A walk through designed minibinders for a YARHG domain

The most distinctive residue on this site is a tryptophan, a broad, flat, largely apolar side chain set in a helix of the target. Around it the surface mixes greasy and polar groups: leucine and isoleucine lie along the same helix, a second helix offers threonine, alanine and acidic aspartates, and a nearby loop adds a tyrosine beside small alanines. A binder here has to cover apolar ground without leaving the charged and polar groups unanswered.

The target is a YARHG domain-containing protein from Methyloligella, and the sequence shown may be only one domain of it. The binder is a small helical protein of 87 residues. Every structure and every outcome described here was computed by a model; none was measured in a laboratory.

Target sequence: MRLSATILGLGLAFGGAALSATPAAAYTCGELWWLRNQIYHANGYCFKTRNAINTFGNAGCLYDNANSMPMSTTDRDAVATIKQQERYQGCR

Starting binder sequence: SEEEKKIIEDFKKYIEKGKGKSLSEIKKLAEEFVKKYSDAPKLREVIGKYFAEIIKEEMKKPKPSKDLAYILLAMILVIQDALAKQQ

In the starting model, two binder helices did most of the work. On helix 3, Arg44 and Phe51 reached target Tyr27, while Ile55, Glu58 and Met59 lay near target Trp34. On helix 4, Lys66 formed a salt bridge with target Asp75, Tyr70 hydrogen-bonded to the same aspartate, and Leu72, Leu73, Ile76 and Leu77 supplied apolar contact. Between the helices, the backbone of Pro64 hydrogen-bonded to target Gln38. This design was the first incumbent, and each mutant below was compared with the incumbent of its moment.

The first mutant carried R44E/F51I, and it was predicted to bind far worse. In the incumbent, binder Arg44 touched target Ala24, Ala26 and Tyr27, and Phe51 lay against target Tyr27 and Glu31. The model could not place the mutant with confidence, so its new contacts are unknown. Reversing the charge at position 44 may have hurt, but the loss of the aromatic ring at 51 came with it, and the two effects cannot be separated. The incumbent stayed.

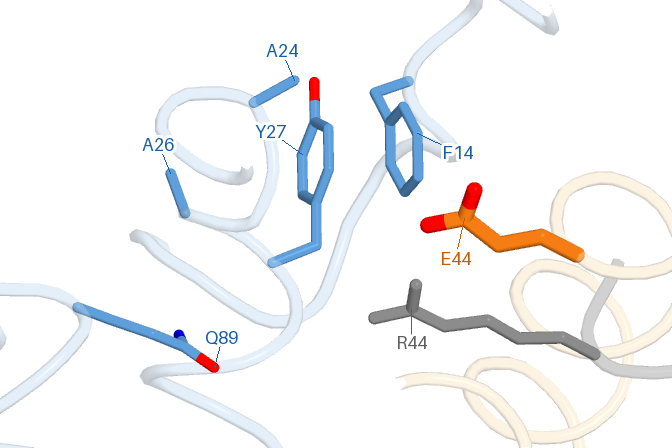
R44E on the binder, with the old side chain gray, the new one orange, and target Phe14, Ala24, Ala26, Tyr27 and Gln89 in blue. The close-ups each come from a single predicted structure, whose polar contacts are dashed; the text goes by what most predictions agree on, which may be fewer bonds.

A52F/E58P/S65A/L73N came next, and this set was predicted to impair binding greatly. Binder Leu73 had rested on target Ala78 and Ile82, and Glu58 on target Trp34; Ala52 and Ser65 had made only marginal contact. No reliable pose emerged for the mutant. One plausible contributor is L73N, which would put a polar amide where an apolar side chain had met apolar neighbors, though any of the swaps could be to blame. None was kept.

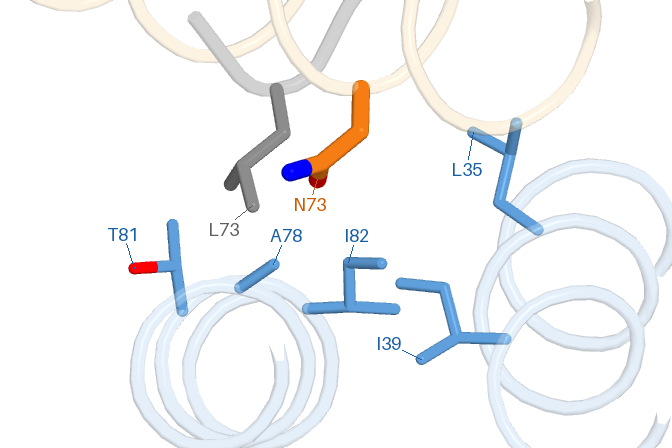
L73N on the binder, shown with target Leu35, Ile39, Ala78, Thr81 and Ile82.

With R44Y/S65N, the mutant was predicted to bind far worse than the incumbent, which was still the starting design. Arg44 had touched the target's Ala24, Ala26 and Tyr27, and Ser65 had come only slightly near target Gln38. An aromatic residue facing Tyr27 sounds reasonable on paper, yet the model found no placement it trusted. The old contacts do not explain why, nor which swap mattered more.

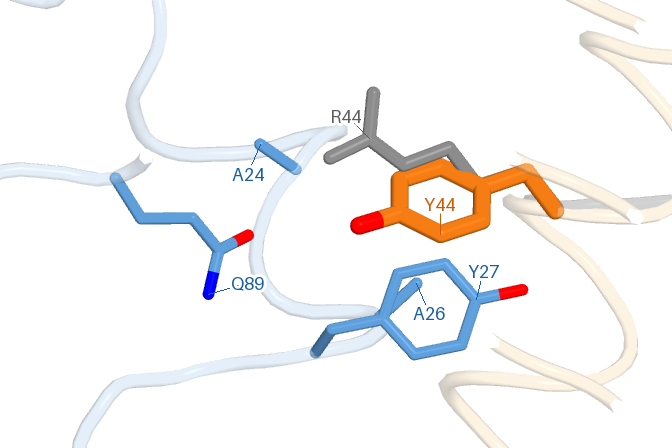
R44Y laid onto the earlier design's pose, near target Ala24, Ala26, Tyr27 and Gln89.

The E58R/K66G mutant was also predicted to bind far worse. Before the change, binder Glu58 lay against target Trp34, while Lys66 touched target Ala42 and Asp75 and held its salt bridge to that aspartate. The mutant's pose was too uncertain to read. Glycine has no side chain with which to answer Asp75's negative charge, so losing that pairing probably contributed; the charge reversal at 58 may have done so as well. The incumbent was unchanged.

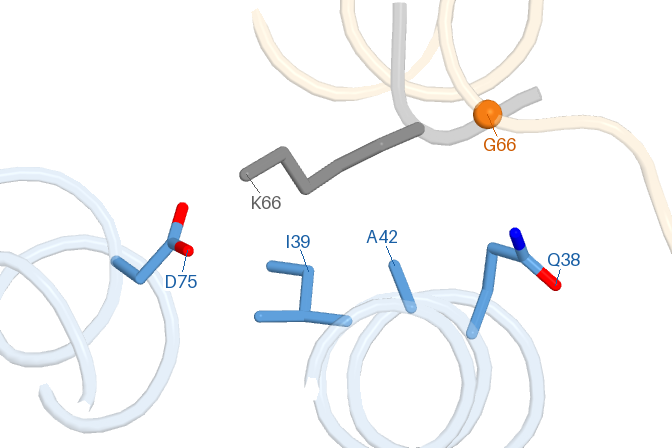
K66G laid onto the earlier design's pose, with target Gln38, Ile39, Ala42 and Asp75.

Y70R/L72F changed neighboring parts of helix 4, and binding was predicted to be much impaired. Tyr70 had touched target Thr74 and Ala78 and hydrogen-bonded to Asp75, both to its side chain and to its backbone; Leu72 had rested on target Leu35. A positive arginine close to an aspartate might look like a good match, but the model gave no dependable pose. Matching charge was evidently not enough to rescue this pair, and the contacts do not say which swap failed. Both were dropped.

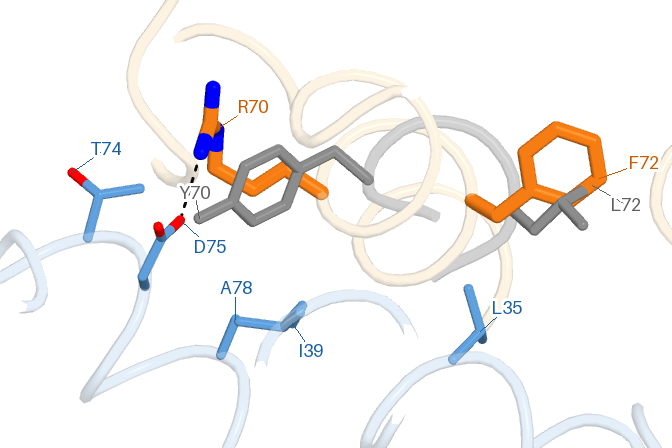
Y70R and L72F on the binder, with target Leu35, Ile39, Thr74, Asp75 and Ala78.

A69T was a single swap, and the mutant was predicted to bind worse, a plain loss rather than a large one. Here the pose could be read. Binder Ala69 had touched only target Gln38; Thr69 reached Leu35, Gln38 and Ile39, and Pro64 also came up against Trp34. By contact alone this looks like a gain, so the contacts do not explain the result. It is a useful reminder that touching more of the target does not guarantee a better prediction. Ala69 remained in the incumbent.

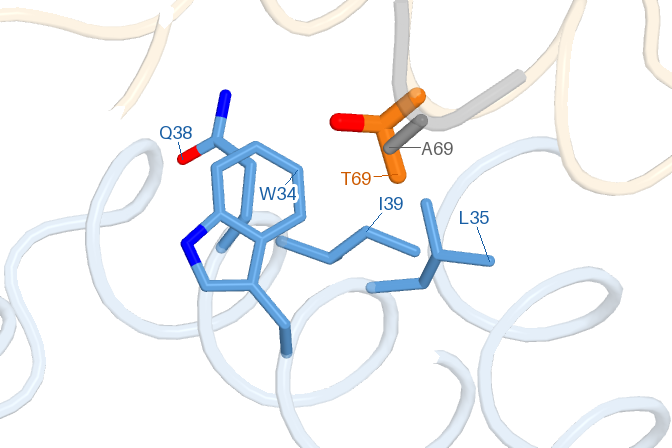
A69T on the binder, near target Trp34, Leu35, Gln38 and Ile39.

In the L73T/L77Q mutant, two leucines of helix 4 became polar residues, and binding was predicted to be far worse. Leu73 had covered target Ala78 and Ile82, and Leu77 had covered target Thr81 and Gln85. The mutant had no trustworthy pose. The likeliest reading is that this strip of the interface lost too much apolar character, although the trial cannot divide the damage between the two positions. The incumbent kept both leucines.

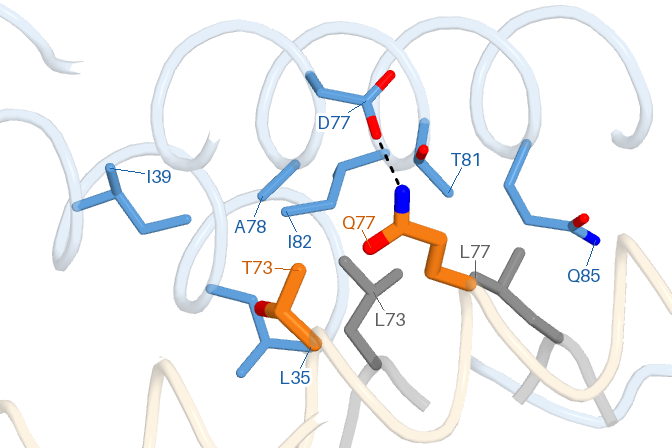
L73T and L77Q on the binder, with target Leu35, Ile39, Asp77, Ala78, Thr81, Ile82 and Gln85.

Four swaps on helix 4, K66L/Y70K/L73M/I76V, made a mutant that was predicted to bind far worse. They altered the salt bridge from Lys66 to target Asp75, the hydrogen bonds from Tyr70 to that same residue, the contact of Leu73 with target Ala78 and Ile82, and that of Ile76 with target Tyr27. The model was unsure where the mutant would sit. Leucine at 66 cannot pair with Asp75's charge, which may be part of the answer, but the other swaps stay under suspicion. None went forward.

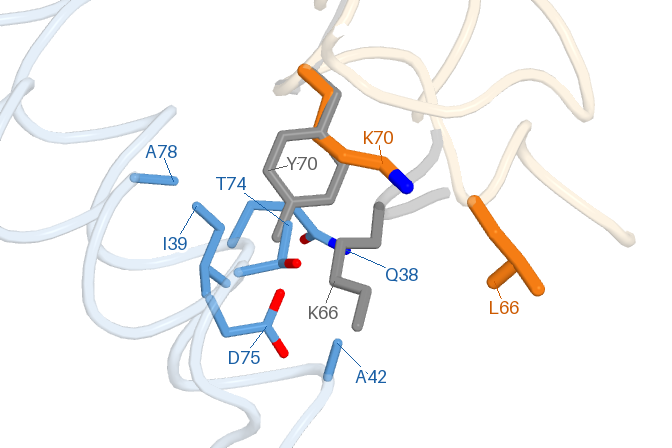
K66L and Y70K laid onto the earlier design's pose, near target Gln38, Ile39, Ala42, Thr74, Asp75 and Ala78.

R44Y/F51Y/E58S/Q80W spread its changes over helices 3 and 4, and it too was predicted to impair binding severely. Arg44 and Phe51 had both met target Tyr27, Glu58 had met target Trp34, and Gln80 had only grazed target Gln85 and Tyr88. Again no confident placement came out. F51Y keeps the aromatic ring but adds a polar hydroxyl, which may not have suited its surroundings; with so many swaps at once, that remains a guess. The starting design was still the incumbent.

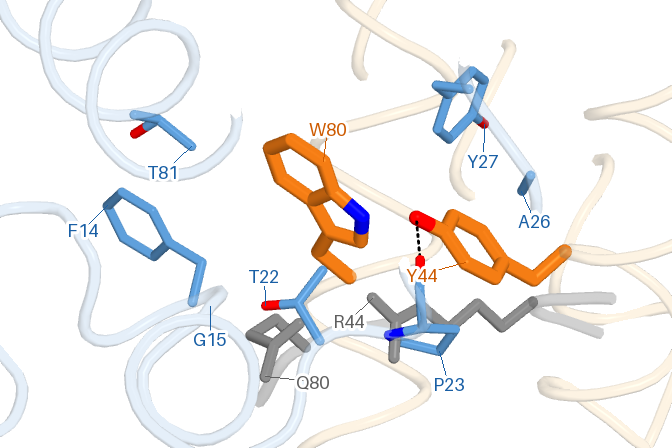
R44Y and Q80W on the binder, with target Phe14, Gly15, Thr22, Pro23, Ala26, Tyr27 and Thr81.

Y70I, made alone, was predicted to improve binding, and it became the new incumbent. The gain came despite real losses: Tyr70 had hydrogen-bonded to target Asp75 and touched Thr74 and Ala78, whereas Ile70 touched only Thr74. The whole binder also shifted. Phe51 moved off target Tyr27 and onto Leu35, Glu58 gained a hydrogen bond to Gln38, and Pro64 lost its backbone hydrogen bond to that residue. Isoleucine's smaller size may have allowed the shift, but the local contacts alone do not account for the gain. Ile70 was carried forward.

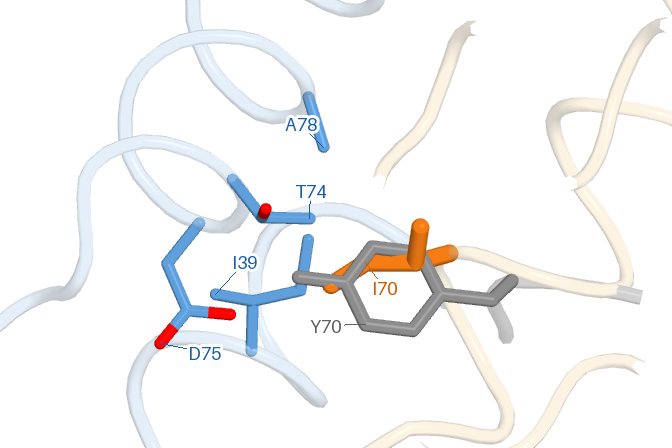
Y70I on the binder, near target Ile39, Thr74, Asp75 and Ala78.

Built on that design, the L23F/R44Q mutant was predicted to bind far worse. In the incumbent, binder Leu23 on helix 2 came only slightly near target Thr74, and Arg44 now touched just target Ala26. The model offered no settled pose for the mutant, so nothing can be said about what Phe23 or Gln44 met. Because so little contact was at stake in the old pose, it does not explain the size of the fall. The incumbent, with Ile70, was retained.

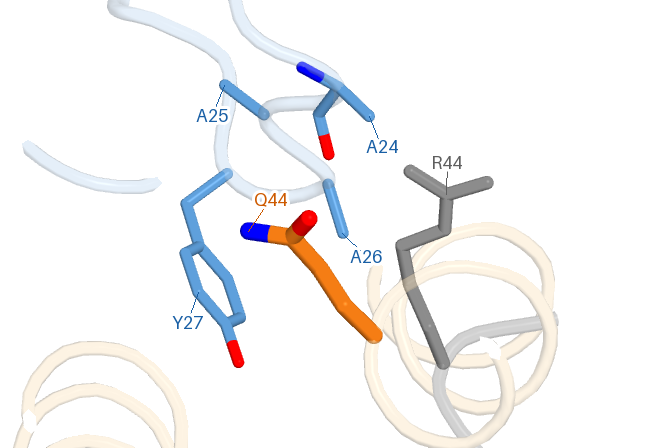
R44Q on the binder, with target Ala24, Ala25, Ala26 and Tyr27.

L23F/P41A/A69T/L73I was predicted to bind far better, and all of its swaps entered the incumbent. Phe23 now covered target Thr74, Asp77, Ala78 and Thr81, with a backbone hydrogen bond to Thr74. Thr69 gained a hydrogen bond to target Gln38 while still touching Leu35 and Ile39. Ile73 kept Ala78 and Ile82 and added Leu35 and Thr81. Position 41 had no steady target contact before or after. The pose shifted again, returning Phe51 to target Tyr27. Phenylalanine's larger apolar surface probably helped, but the credit belongs to the set. A69T had scored as a loss by itself in the earlier background, which shows how much a swap can depend on its surroundings.

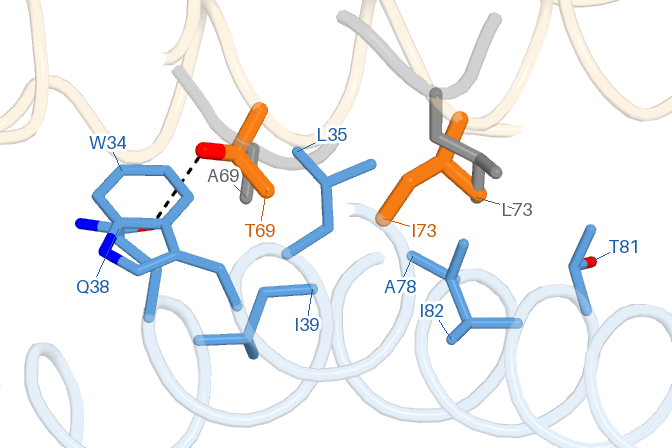
L73I and A69T on the binder, near target Trp34, Leu35, Gln38, Ile39, Ala78, Thr81 and Ile82.

F23L/M59I undid the change at 23 and altered a residue facing the tryptophan, and the mutant was predicted to bind far worse. Phe23 had its contacts along target helix residues Thr74 to Thr81, and Met59 lay against target Trp34. The mutant's position could not be modelled with confidence. Leucine offers less surface than phenylalanine and no aromatic ring, a likely part of the loss, though M59I may share it. Phe23 and Met59 stayed.

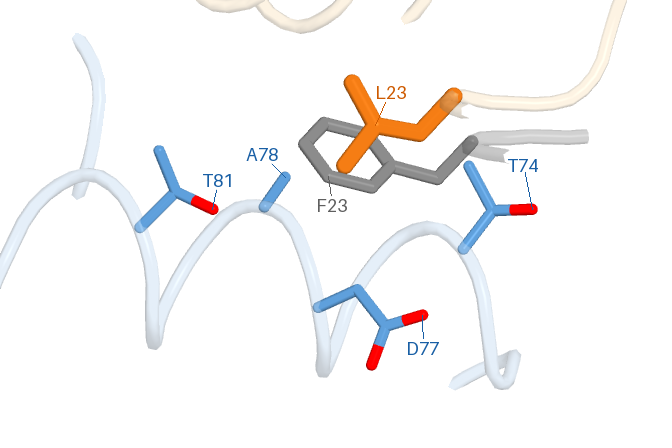
F23L on the binder, with target Thr74, Asp77, Ala78 and Thr81.

For T69Q/I70L, the prediction was again much worse binding. Thr69 had touched target Leu35 and Ile39 and hydrogen-bonded to Gln38; Ile70 had touched target Ile39 and Thr74. Glutamine is longer than threonine and may not have fitted the same space, while leucine is about the size of isoleucine but branched differently. Without a reliable pose, neither swap can be singled out. The incumbent did not change.

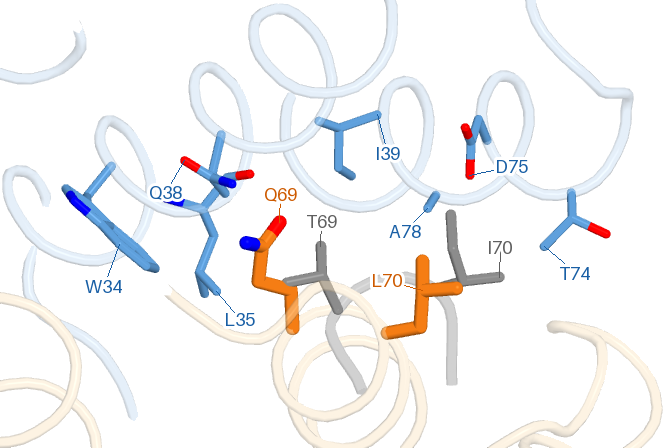
T69Q and I70L on the binder, near target Trp34, Leu35, Gln38, Ile39, Thr74, Asp75 and Ala78.

I76Q, a lone swap, was predicted to impair binding greatly, although this time the pose was readable. Gln76 still touched target Tyr27 and Gln85, just as Ile76 had. Elsewhere Arg44 traded target Tyr27 for Ala24, Ile70 let go of Ile39, and Ile73 let go of Ala78, while new hydrogen bonds formed to Tyr27 and Gln85. The contact list does not explain so large a drop; one inference is that a polar amide is costly in this mostly apolar spot. Ile76 was kept.

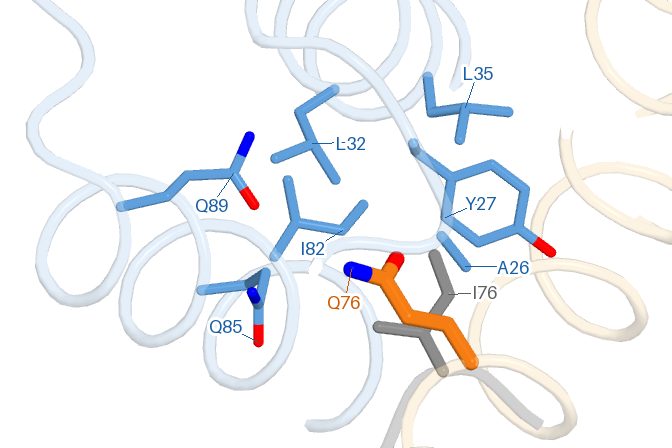
I76Q on the binder, with target Ala26, Tyr27, Leu32, Leu35, Ile82, Gln85 and Gln89.

The F23N/R44V/K49M/I76V mutant was predicted to bind far worse. Phe23 had covered target Thr74, Asp77, Ala78 and Thr81, Arg44 had touched target Tyr27, Ile76 had touched Tyr27 and Gln85, and Lys49 had no steady target contact. The model could not fix a pose. Replacing a large aromatic with small, polar asparagine probably hurt at 23, but the trial does not isolate it. All four swaps were discarded.

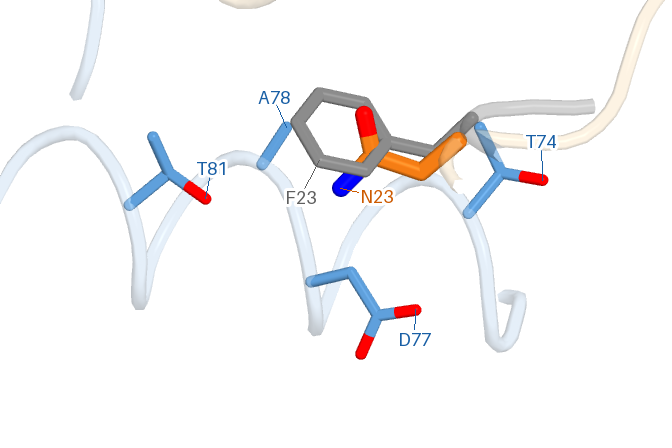
F23N on the binder, near target Thr74, Asp77, Ala78 and Thr81.

I79T changed a residue at the edge of the interface, yet the mutant was predicted to bind far worse. Both Ile79 and Thr79 came only marginally close to target Tyr27, and the one recorded loss was Gln80's contact with target Tyr88. That is too little to explain the fall. Threonine is smaller and more polar than isoleucine, so the harm may lie within the binder itself, but this is only an inference. Ile79 stayed in the incumbent.

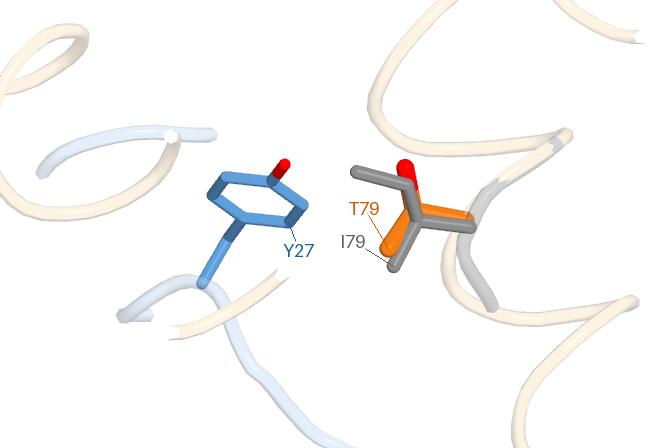
I79T near target Tyr27, with the old binder laid onto the new pose.

R44Q/G48A was predicted to improve binding, and both swaps were carried forward. Gln44 touched target Ala26 where Arg44 had touched Tyr27. Meanwhile Ala48 rested on both Ala26 and Tyr27, where Gly48 had scarcely met Ala26. Alanine's added methyl group may have filled a small gap beside the loop. The two swaps were not tested apart, so the gain belongs to the pair, and the arginine's positive charge was evidently not essential in this background.

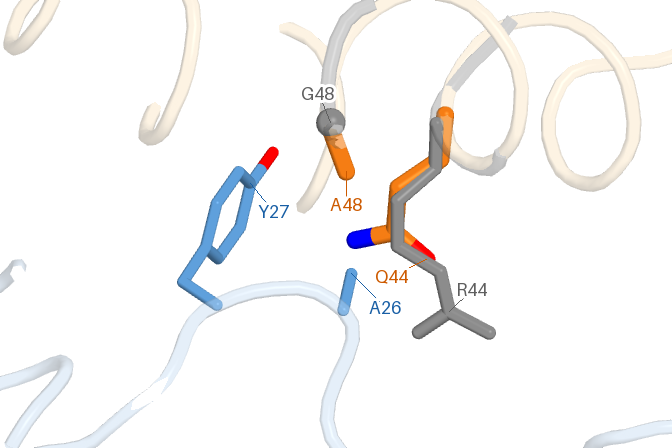
R44Q and G48A near target Ala26 and Tyr27, with the old binder laid onto the new pose.

F23L/K49W/K66H/Q87V was predicted to bind far worse than this incumbent. The pose was readable. Leu23 kept target Thr74 and Asp77 but lost Ala78, Thr81 and the backbone hydrogen bond to Thr74. His66 still hydrogen-bonded to target Asp75, but the salt bridge and the contact with Ala42 were gone. Trp49 and Val87 had no steady target contact, nor had the residues they replaced. The smaller side chain at 23 and the weaker charge pairing at 66 both fit the drop, without proving which mattered more. The incumbent stood.

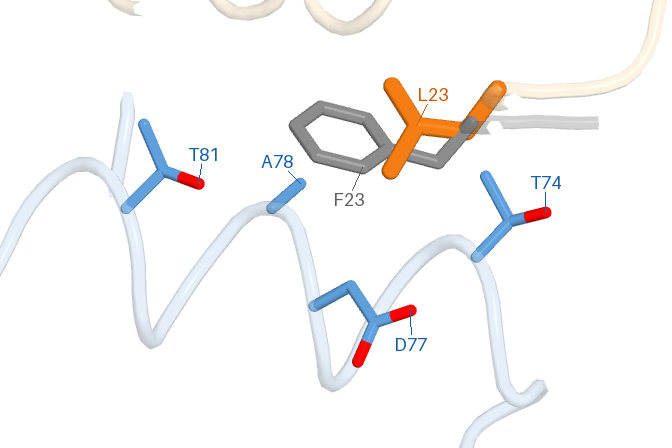
F23L on the binder, with target Thr74, Asp77, Ala78 and Thr81.

The best design overall was therefore the one carrying L23F/P41A/R44Q/G48A/A69T/Y70I/L73I, predicted to bind far better than the starting design, with a confidently modelled interface.

Final binder sequence: SEEEKKIIEDFKKYIEKGKGKSFSEIKKLAEEFVKKYSDAAKLQEVIAKYFAEIIKEEMKKPKPSKDLTIILIAMILVIQDALAKQQ

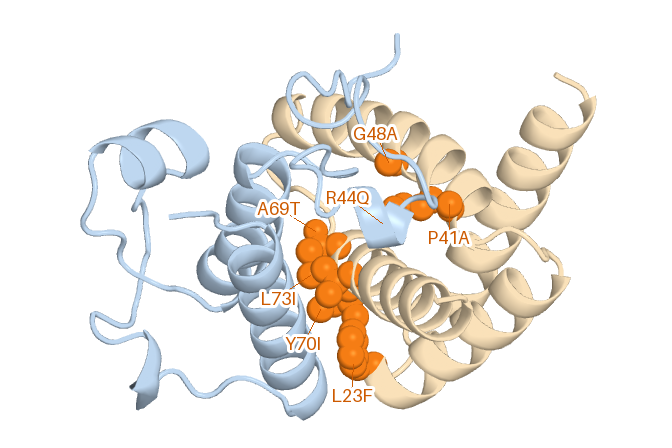
The whole final complex, target pale blue and binder pale orange, with the side chains that differ from the start as orange spheres.

Taken together, the predictions favor a binder that meets this target with two apolar faces and a few well-placed polar groups. Against the target's second helix, position 23 favors phenylalanine: both returns to leucine and the swap to asparagine came with large predicted losses, though always alongside other changes. Position 73 favors a branched apolar residue such as isoleucine, and polar replacements there fared badly in combination. Isoleucine at 70 is the best-isolated gain, and it shows that hydrogen bonds to target Asp75 from that position could be given up.

Lysine at 66 appears to be the better partner for Asp75; glycine, leucine and histidine all appeared in losing sets. Threonine at 69 can hydrogen-bond to target Gln38, but its value depended on the background, since it lost alone and won in company. Around target Trp34, the predictions favor keeping Ile55, Glu58, Met59 and Pro64, although Ile55 and Pro64 were never varied, and changes at 58 and 59 were only tried with others. Near target Tyr27, they favor Phe51, a small alanine at 48, and glutamine at 44 when paired with that alanine.

The clearest things to avoid are glutamine at 76 and threonine at 79, each a large predicted loss on its own, even though the target contacts barely explain either. More broadly, the predictions warn against putting polar groups into the apolar strip of helix 4, removing the positive charge opposite Asp75, and judging a swap by how much of the target it touches.